# Side-chain replacements in a minibinder against an Eikenella DUF4124 protein

The starting design was a 72-residue minibinder that lay with its β-strands against a DUF4124 domain-containing protein from Eikenella.

Target sequence: MRTQPLLLALLIATPFAAAGNLECNPQPVQQGVPTVYRCTYHNGTLAQAYAAMRANQNENHILQLDHPHLPRTLPTRTFTRNSQAHFDYDGDGQNEAYPIKLVINRPGPNRVLVRFFQDSPATPYTRATLFERKGRNVEITISEFAS

Starting binder: DDDVDYVLLIIPLSKEVYEELQEKMKNGAYKHKKGDIYIFASLLRSQKDGKPKYFLKIIIRKNPSSEEEEEE

Modelled complex:
């Protein structure tokens, strides 16, 4: 059996959409403090990897950047957005407002760090997504923690 | 307020319920789509003061990649 037909089928069945360049390990590489997932964006820039992840957040829970109002393109300087989220935590028919925050910064020329914070009175939550360019690929590390 | 397009819940679980859900959920996760709305559930283990804590993370959101998006 030749491998060429399989490779051609993969090229036909997996078009080069943004999600097609992202590959994630479905299992976390670390659980607990924090829980850590790994993804790779193949053959692209930091900006392309960010845009791909933002565009494909609804494909699975690993690709979430969690903030509902992400900038469409990767910021060139540190970006902060403070917002409110609303939900009826108490079941009393009134939505509670609680702060959520997005910080995107560039700790180096080959690194972008996207951080989400939810300051919920019941259970504070954070999620950090680090994009690192390594050769032709962007390695993505997603860490989440609830306390 | 009336137009909540995004919900994130972190629900504490007992260890026993966490372990039952872990057995029932493929890869510790679940996704459901209804129209334009996605519901994501995933299991999250954490720690506070050296003691293990267990959570169910739920996200409810619209699908921005299937609809027209604009930055506000």

The binder's first strand ran along an aromatic surface formed by target Phe87, Phe116 and Tyr125. Its third and fourth strands stretched from the target's Asn58–Gln64 segment to Glu144 and Ala146 near the target's C terminus.

All structures and binding effects described here came from computational prediction, with no laboratory measurement behind them. Each mutant was made from, and compared with, the best design up to that point, called the baseline.

## The rim and the central strands

With Y18N and K62A, predicted binding was unchanged. Binder Tyr18 had only grazed target Gln31, and Lys62 had no steady partner. Neither new residue engaged the target, so there was probably little to lose.

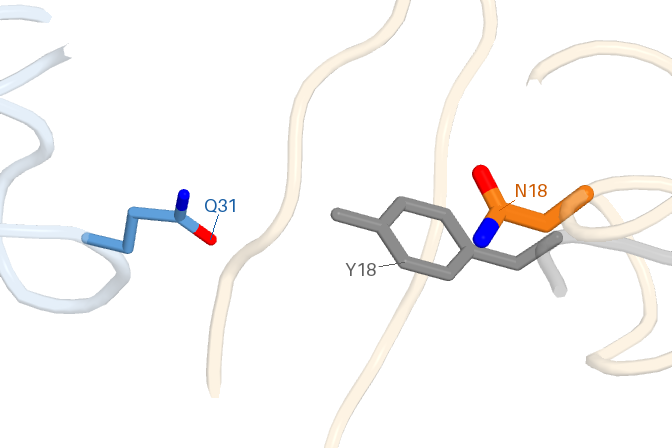
Y18N near target Gln31, with the old side chain in gray, the new one in orange and target residues in blue. Only one of the repeated predictions is pictured each time, with dashes for its possible hydrogen bonds; the description keeps to bonds found in a majority of the models.

I10L, Q22E and Q47M also left the modelled interaction about as strong as before. Binder Leu10 rested on target Thr123 and Tyr125 as its isomer had, Met47 took over the contact with target Val33, and position 22 stayed off the interface.

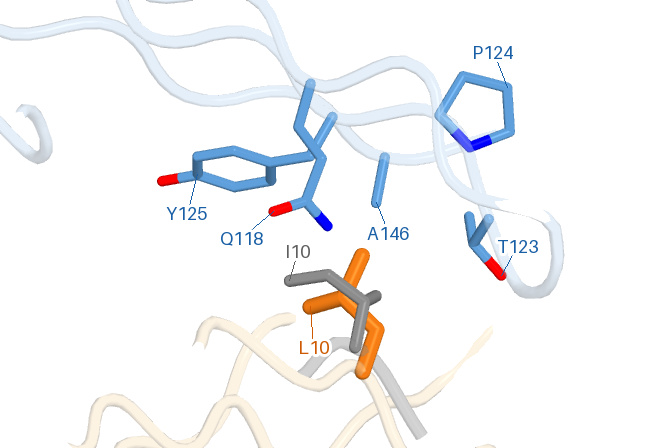
I10L beside target Thr123 and Tyr125.

The A29V and E69M mutant matched the baseline in silico. Valine, like alanine, lay against target His61. Binder residue 69 lost a backbone hydrogen bond to target Arg72, which apparently contributed little.

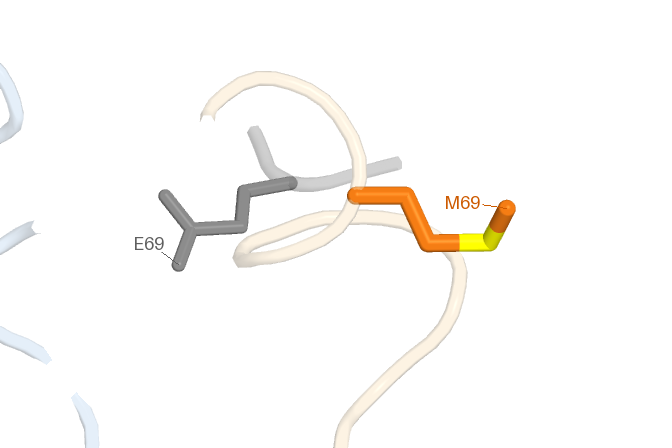
E69M, with the old binder laid onto the new pose and no target residue close enough to draw.

S46F, I59Y and E69I reduced predicted binding. Binder Phe46 spread over target Thr35 and Glu144–Ala146 but lacked serine's hydrogen bond to the Ala146 backbone. Tyr59 traded packing on target Gln64 for a hydrogen bond to Asn58, while Ile69 touched target His69. The pose shifted and contacts with target His61 and Val33 disappeared, perhaps because the added rings did not fit the original seating.

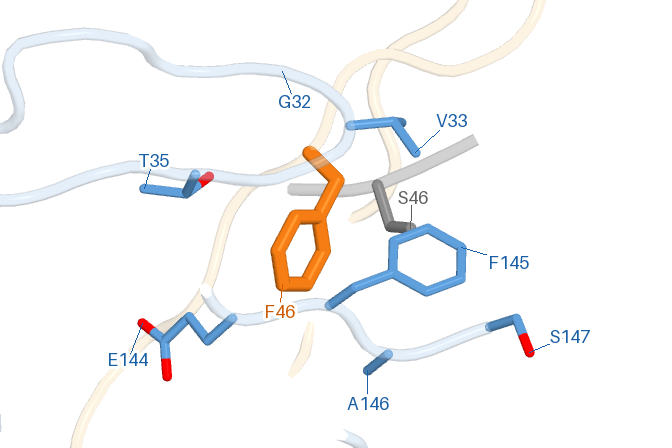
S46F among target Thr35, Glu144, Phe145 and Ala146.

R45Q with S65T made no real difference to predicted binding. Binder residue 45 bonded to target Thr35 through its backbone, which glutamine could do equally well. Position 65 gave up only a faint touch on target Ala55.

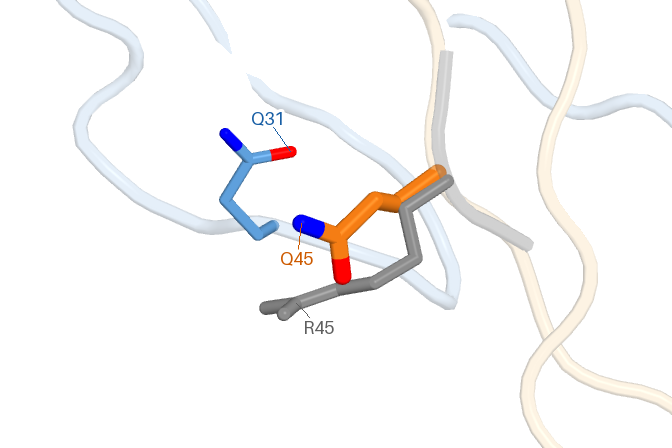
R45Q near target Gln31.

The mutant carrying K57W, R61Q and K62T underperformed badly in silico, and no reliable binding pose emerged. Binder Lys57 had formed salt bridges with target Asp66 and Glu144, besides packing against and hydrogen bonding to Tyr125. Arg61 had bonded to target Gln57 and Gln64, whereas Lys62 had no partner. A bulky, neutral tryptophan between two carboxylates was a likely problem, although the shorter Gln61 may have contributed.

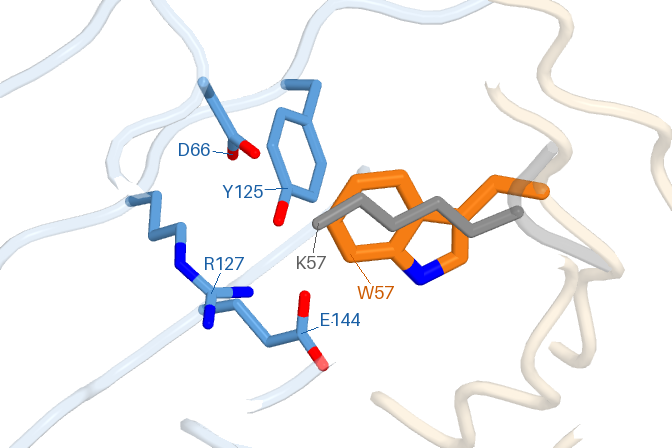
K57W, laid onto the earlier pose, with target Asp66, Tyr125, Arg127 and Glu144.

I10L, S46G and E71L improved predicted binding, and this mutant became the baseline. Binder Leu10 kept its packing on target Thr123 and Tyr125, and Leu71 largely let go of target Arg72. Gly46 made little contact itself, but neighboring Gln47 gained a backbone-to-backbone hydrogen bond with target Ala146. Glycine's flexibility may have allowed that pairing, though its effect was not isolated.

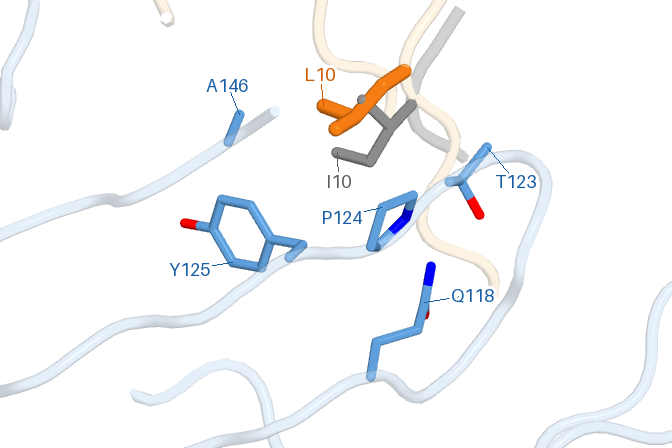
I10L with target Gln118, Thr123 and Tyr125.

## The surface around target Asp66, His61 and Glu144

Y6N plus K57E made the modelled interaction far weaker, leaving the binder without a dependable placement. Binder Tyr6 had covered target Asp66, Pro68 and Phe116 and bonded to the Asp66 backbone, a reach asparagine lacks. Glu57 would have put a negative charge between target Asp66 and Glu144. Either replacement could have been responsible.

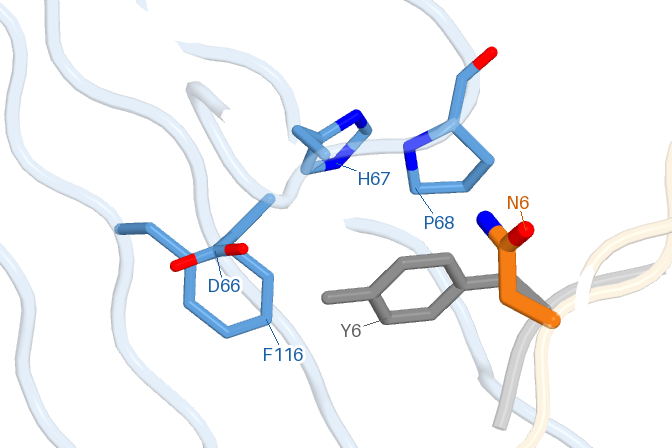
Y6N, laid onto the earlier pose, beside target Asp66, Pro68 and Phe116.

Predicted binding also fell sharply with A29N, F40H and S42R. Binder Asn29 scarcely reached target His61, and His40 abandoned phenylalanine's packing on target Asn58 and Asn60 for contacts with His61 and Gln64. Arg42 formed a salt bridge with target Glu144 while Lys57 lost its own, and it sat close to the positive target Arg127. The new charge seemed to compete with an existing pair.

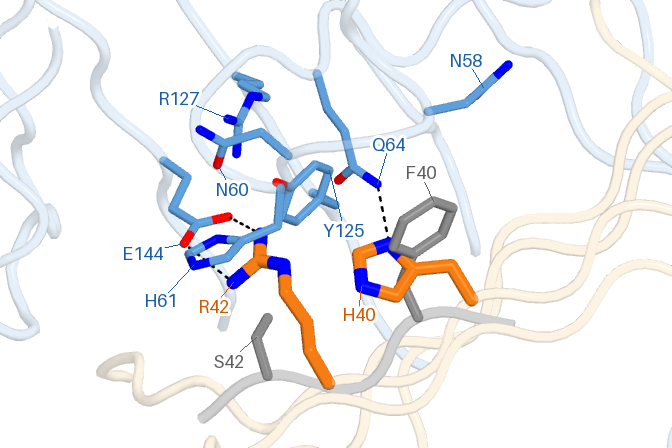
F40H and S42R with target Asn58, Asn60, His61, Arg127 and Glu144.

Q22H and L44D greatly reduced predicted binding, and no trustworthy pose was found. Binder Gln22 had merely brushed target Gln31, but Leu44 had packed against target Tyr125 and Glu144. Aspartate was therefore the likelier cause, since it would remove nonpolar surface and put one carboxylate beside another.

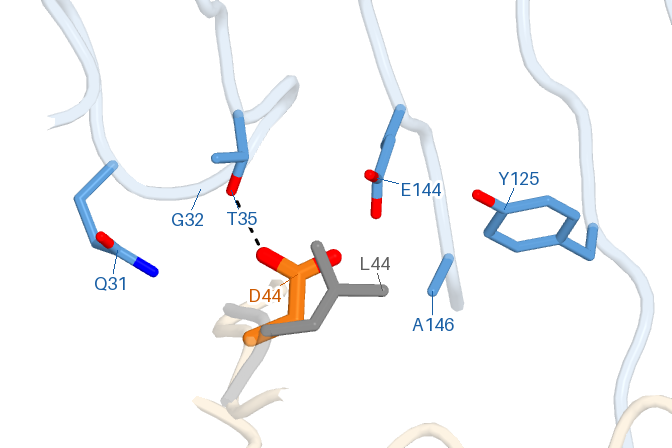
L44D, laid onto the earlier pose, near target Tyr125, Glu144 and Ala146.

The modelled interaction got weaker with K31D, F40W and E67D. Binder Trp40 kept the same partners as phenylalanine, and position 67 stayed free. Asp31, however, lost lysine's hydrogen bonds to the backbone of target Asn58 and Glu59. A short acid cannot donate such bonds, which may explain the decline, although contacts with target Gln27 and His61 also vanished.

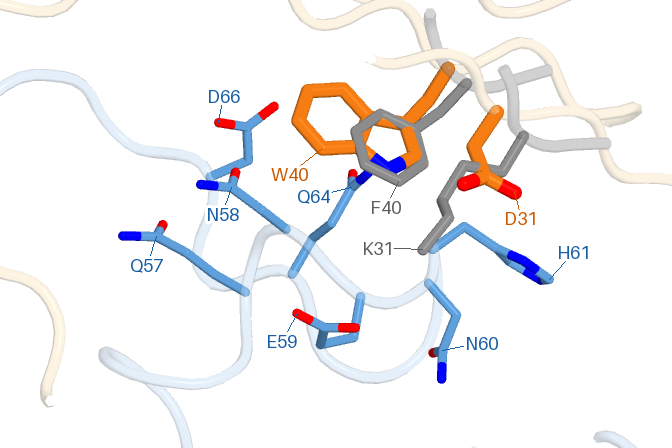
F40W and K31D beside target Asn58, Glu59, Asn60 and Gln64.

## The first strand and the N-terminal tail

L9Y, L10H and R45T underperformed the baseline in silico. Binder Tyr9 added target Tyr89 to its Phe87 contact, His10 stayed on target Thr123 and Tyr125, and Thr45 bonded to the backbone of target Gly32. Binder Leu8 lost a backbone hydrogen bond to target Gln118, but otherwise the contacts offered little explanation.

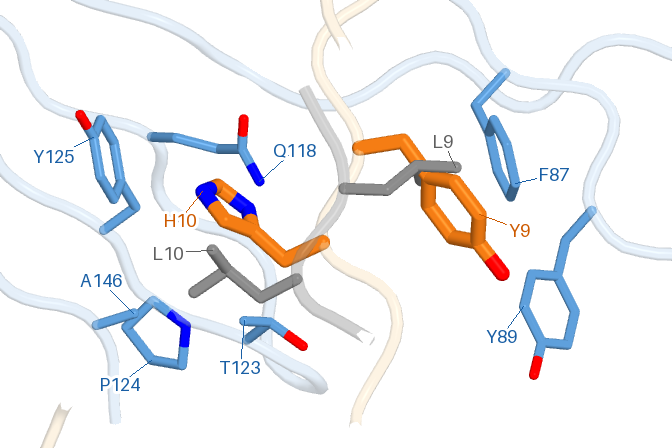
L10H and L9Y with target Phe87, Tyr89, Thr123 and Tyr125.

V7N with Q47E outperformed the baseline in silico and was carried forward. Binder Asn7 still packed on target Phe87, and it added hydrogen bonds to target Tyr98 and the His86 backbone that valine's side chain could not make. Glu47 kept glutamine's contacts with target Val33 and Ala146. The binder's tail also gained contacts, with Asp1 on target Asn82 and Asp2 bonding to target His69 and Ser83. The contacts pointed toward Asn7, but the two replacements were not separated.

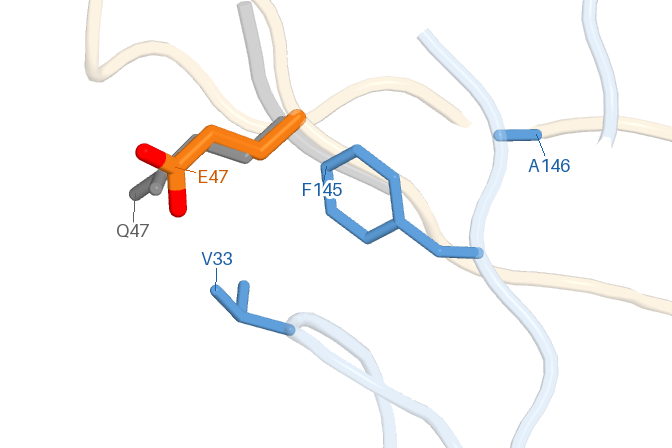
Q47E beside target Val33, Phe145 and Ala146.

After D2E and L9I, predicted binding stayed level. Binder Glu2 kept hydrogen bonds to target His69 and Gln84 but lost the Ser83 bond and a salt bridge with Arg81. Ile9 touched target Tyr89 as well as Phe87. The changes may have been minor, or may have offset each other.

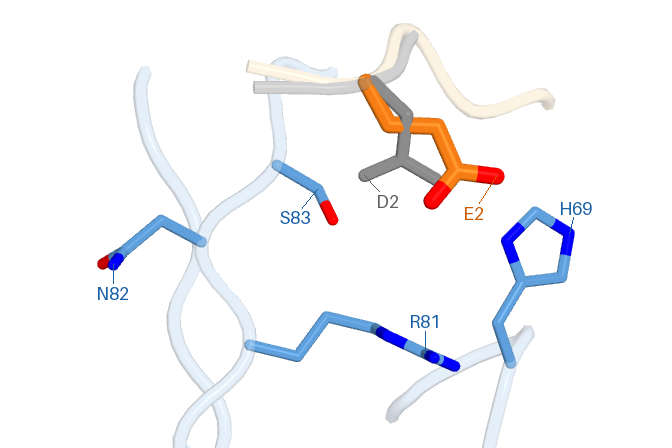
D2E near target His69, Arg81 and Ser83.

L8V, E69I and L71W weakened the modelled interaction. Binder Val8 touched target Asp66 and Phe116 in addition to Tyr125, yet Asn7 next door lost its bond to the target His86 backbone. Ile69 no longer rested on target His69, and Trp71 found no partner. The β-branched valine may have nudged the strand, but the tail replacements could also have mattered.

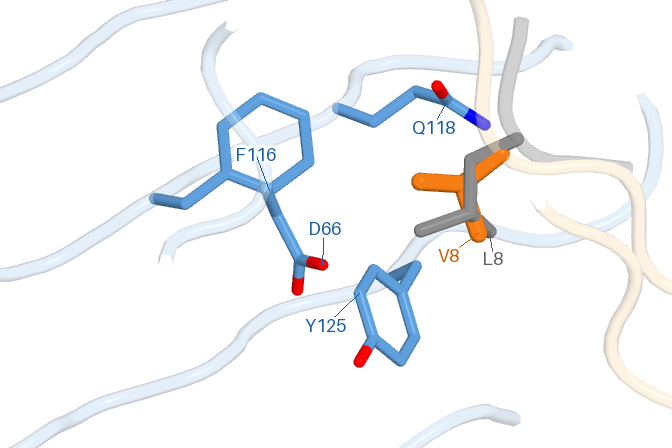
L8V among target Asp66, Phe116, Gln118 and Tyr125.

## The target's C terminus and the flanking loops

Predicted binding was reduced by E47R, F55H and K57R. Binder Arg57 kept lysine's contacts and added a salt bridge with target Asp66. Meanwhile, Arg47 lost the backbone pairing with target Ala146, and His55 hardly reached that residue, where phenylalanine had packed. Loosening around Ala146 plausibly outweighed the extra salt bridge.

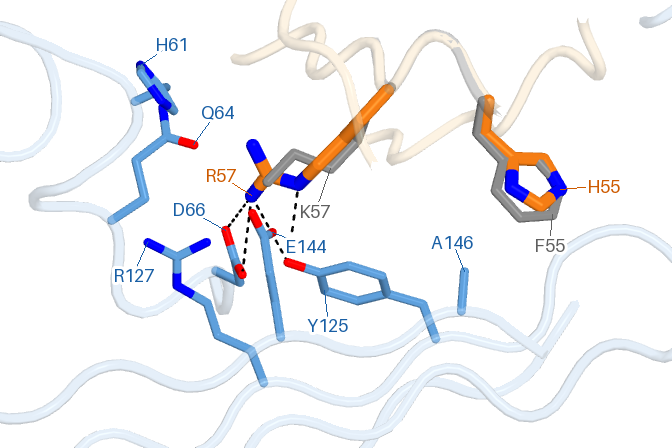
K57R and F55H with target Asp66, Tyr125, Glu144 and Ala146.

The V4Y, P64S and L71W mutant underperformed in silico. Binder Val4 had nestled among target Pro68, His69, Ser83 and Ala85, with its backbone bonded to Gln84. Tyrosine, probably too large for that niche, only skimmed Pro68, and Asp1 and Asp2 lost contacts too. Ser64 gave up proline's packing on target Gln57 and Asn58, and Trp71 again touched nothing steadily.

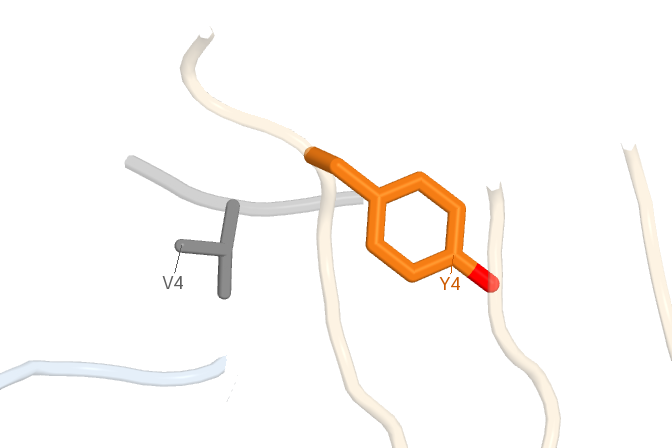
V4Y, with the old binder laid onto the new pose and no target residue near enough to show.

With F40M, R45V and F55L, the modelled interaction got weaker. Binder Met40 spread over more of the target's Asn58–Gln64 segment, and Val45 touched target Gly32. Leu55 fell largely out of reach of target Ala146, as histidine had, and hydrogen bonds around target Asn58 were rearranged. Losing either phenylalanine could have contributed.

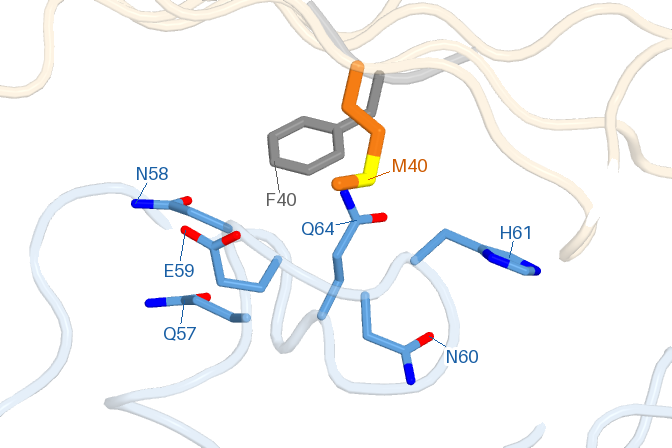
F40M along target Asn58, Asn60, His61 and Gln64.

## The whole interface

The best design carried V7N, I10L, S46G, Q47E and E71L. It far outperformed the starting design in silico, with a confidently predicted interface.

Final binder: DDDVDYNLLLIPLSKEVYEELQEKMKNGAYKHKKGDIYIFASLLRGEKDGKPKYFLKIIIRKNPSSEEEELE

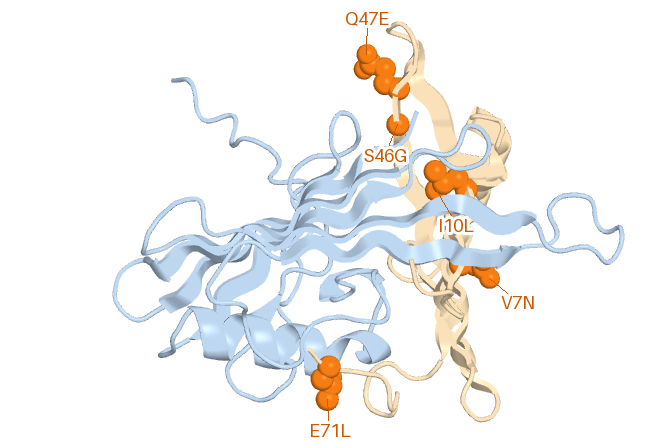
The final complex, with the target in pale blue, the binder in pale orange and side chains that differ from the start as orange spheres.

Because replacements came in groups, preferences at single positions remained inferences. At the center, the predictions favored binder Lys57 beside target Glu144 and Asp66, nonpolar Leu44 against target Tyr125, and aromatic Tyr6 over target Pro68 and Phe116. Around these, they favored phenylalanine at binder positions 40 and 55, and a long hydrogen-bond donor such as Lys31 reaching the backbone of target Asn58 and Glu59.

Along the first strand and tail, the predictions favored compact Val4, an amide at position 7 for target His86 and Tyr98, and aliphatic side chains at positions 8 to 10. Near target Ala146, they favored Gly46 with the backbone of residue 47 paired to the target.

The predictions argued against acids at binder positions 31, 44 and 57, large rings at 4, 46 and 57, and arginine at 42 beside target Arg127. Extra contacts were of little use when they came at the expense of established ones.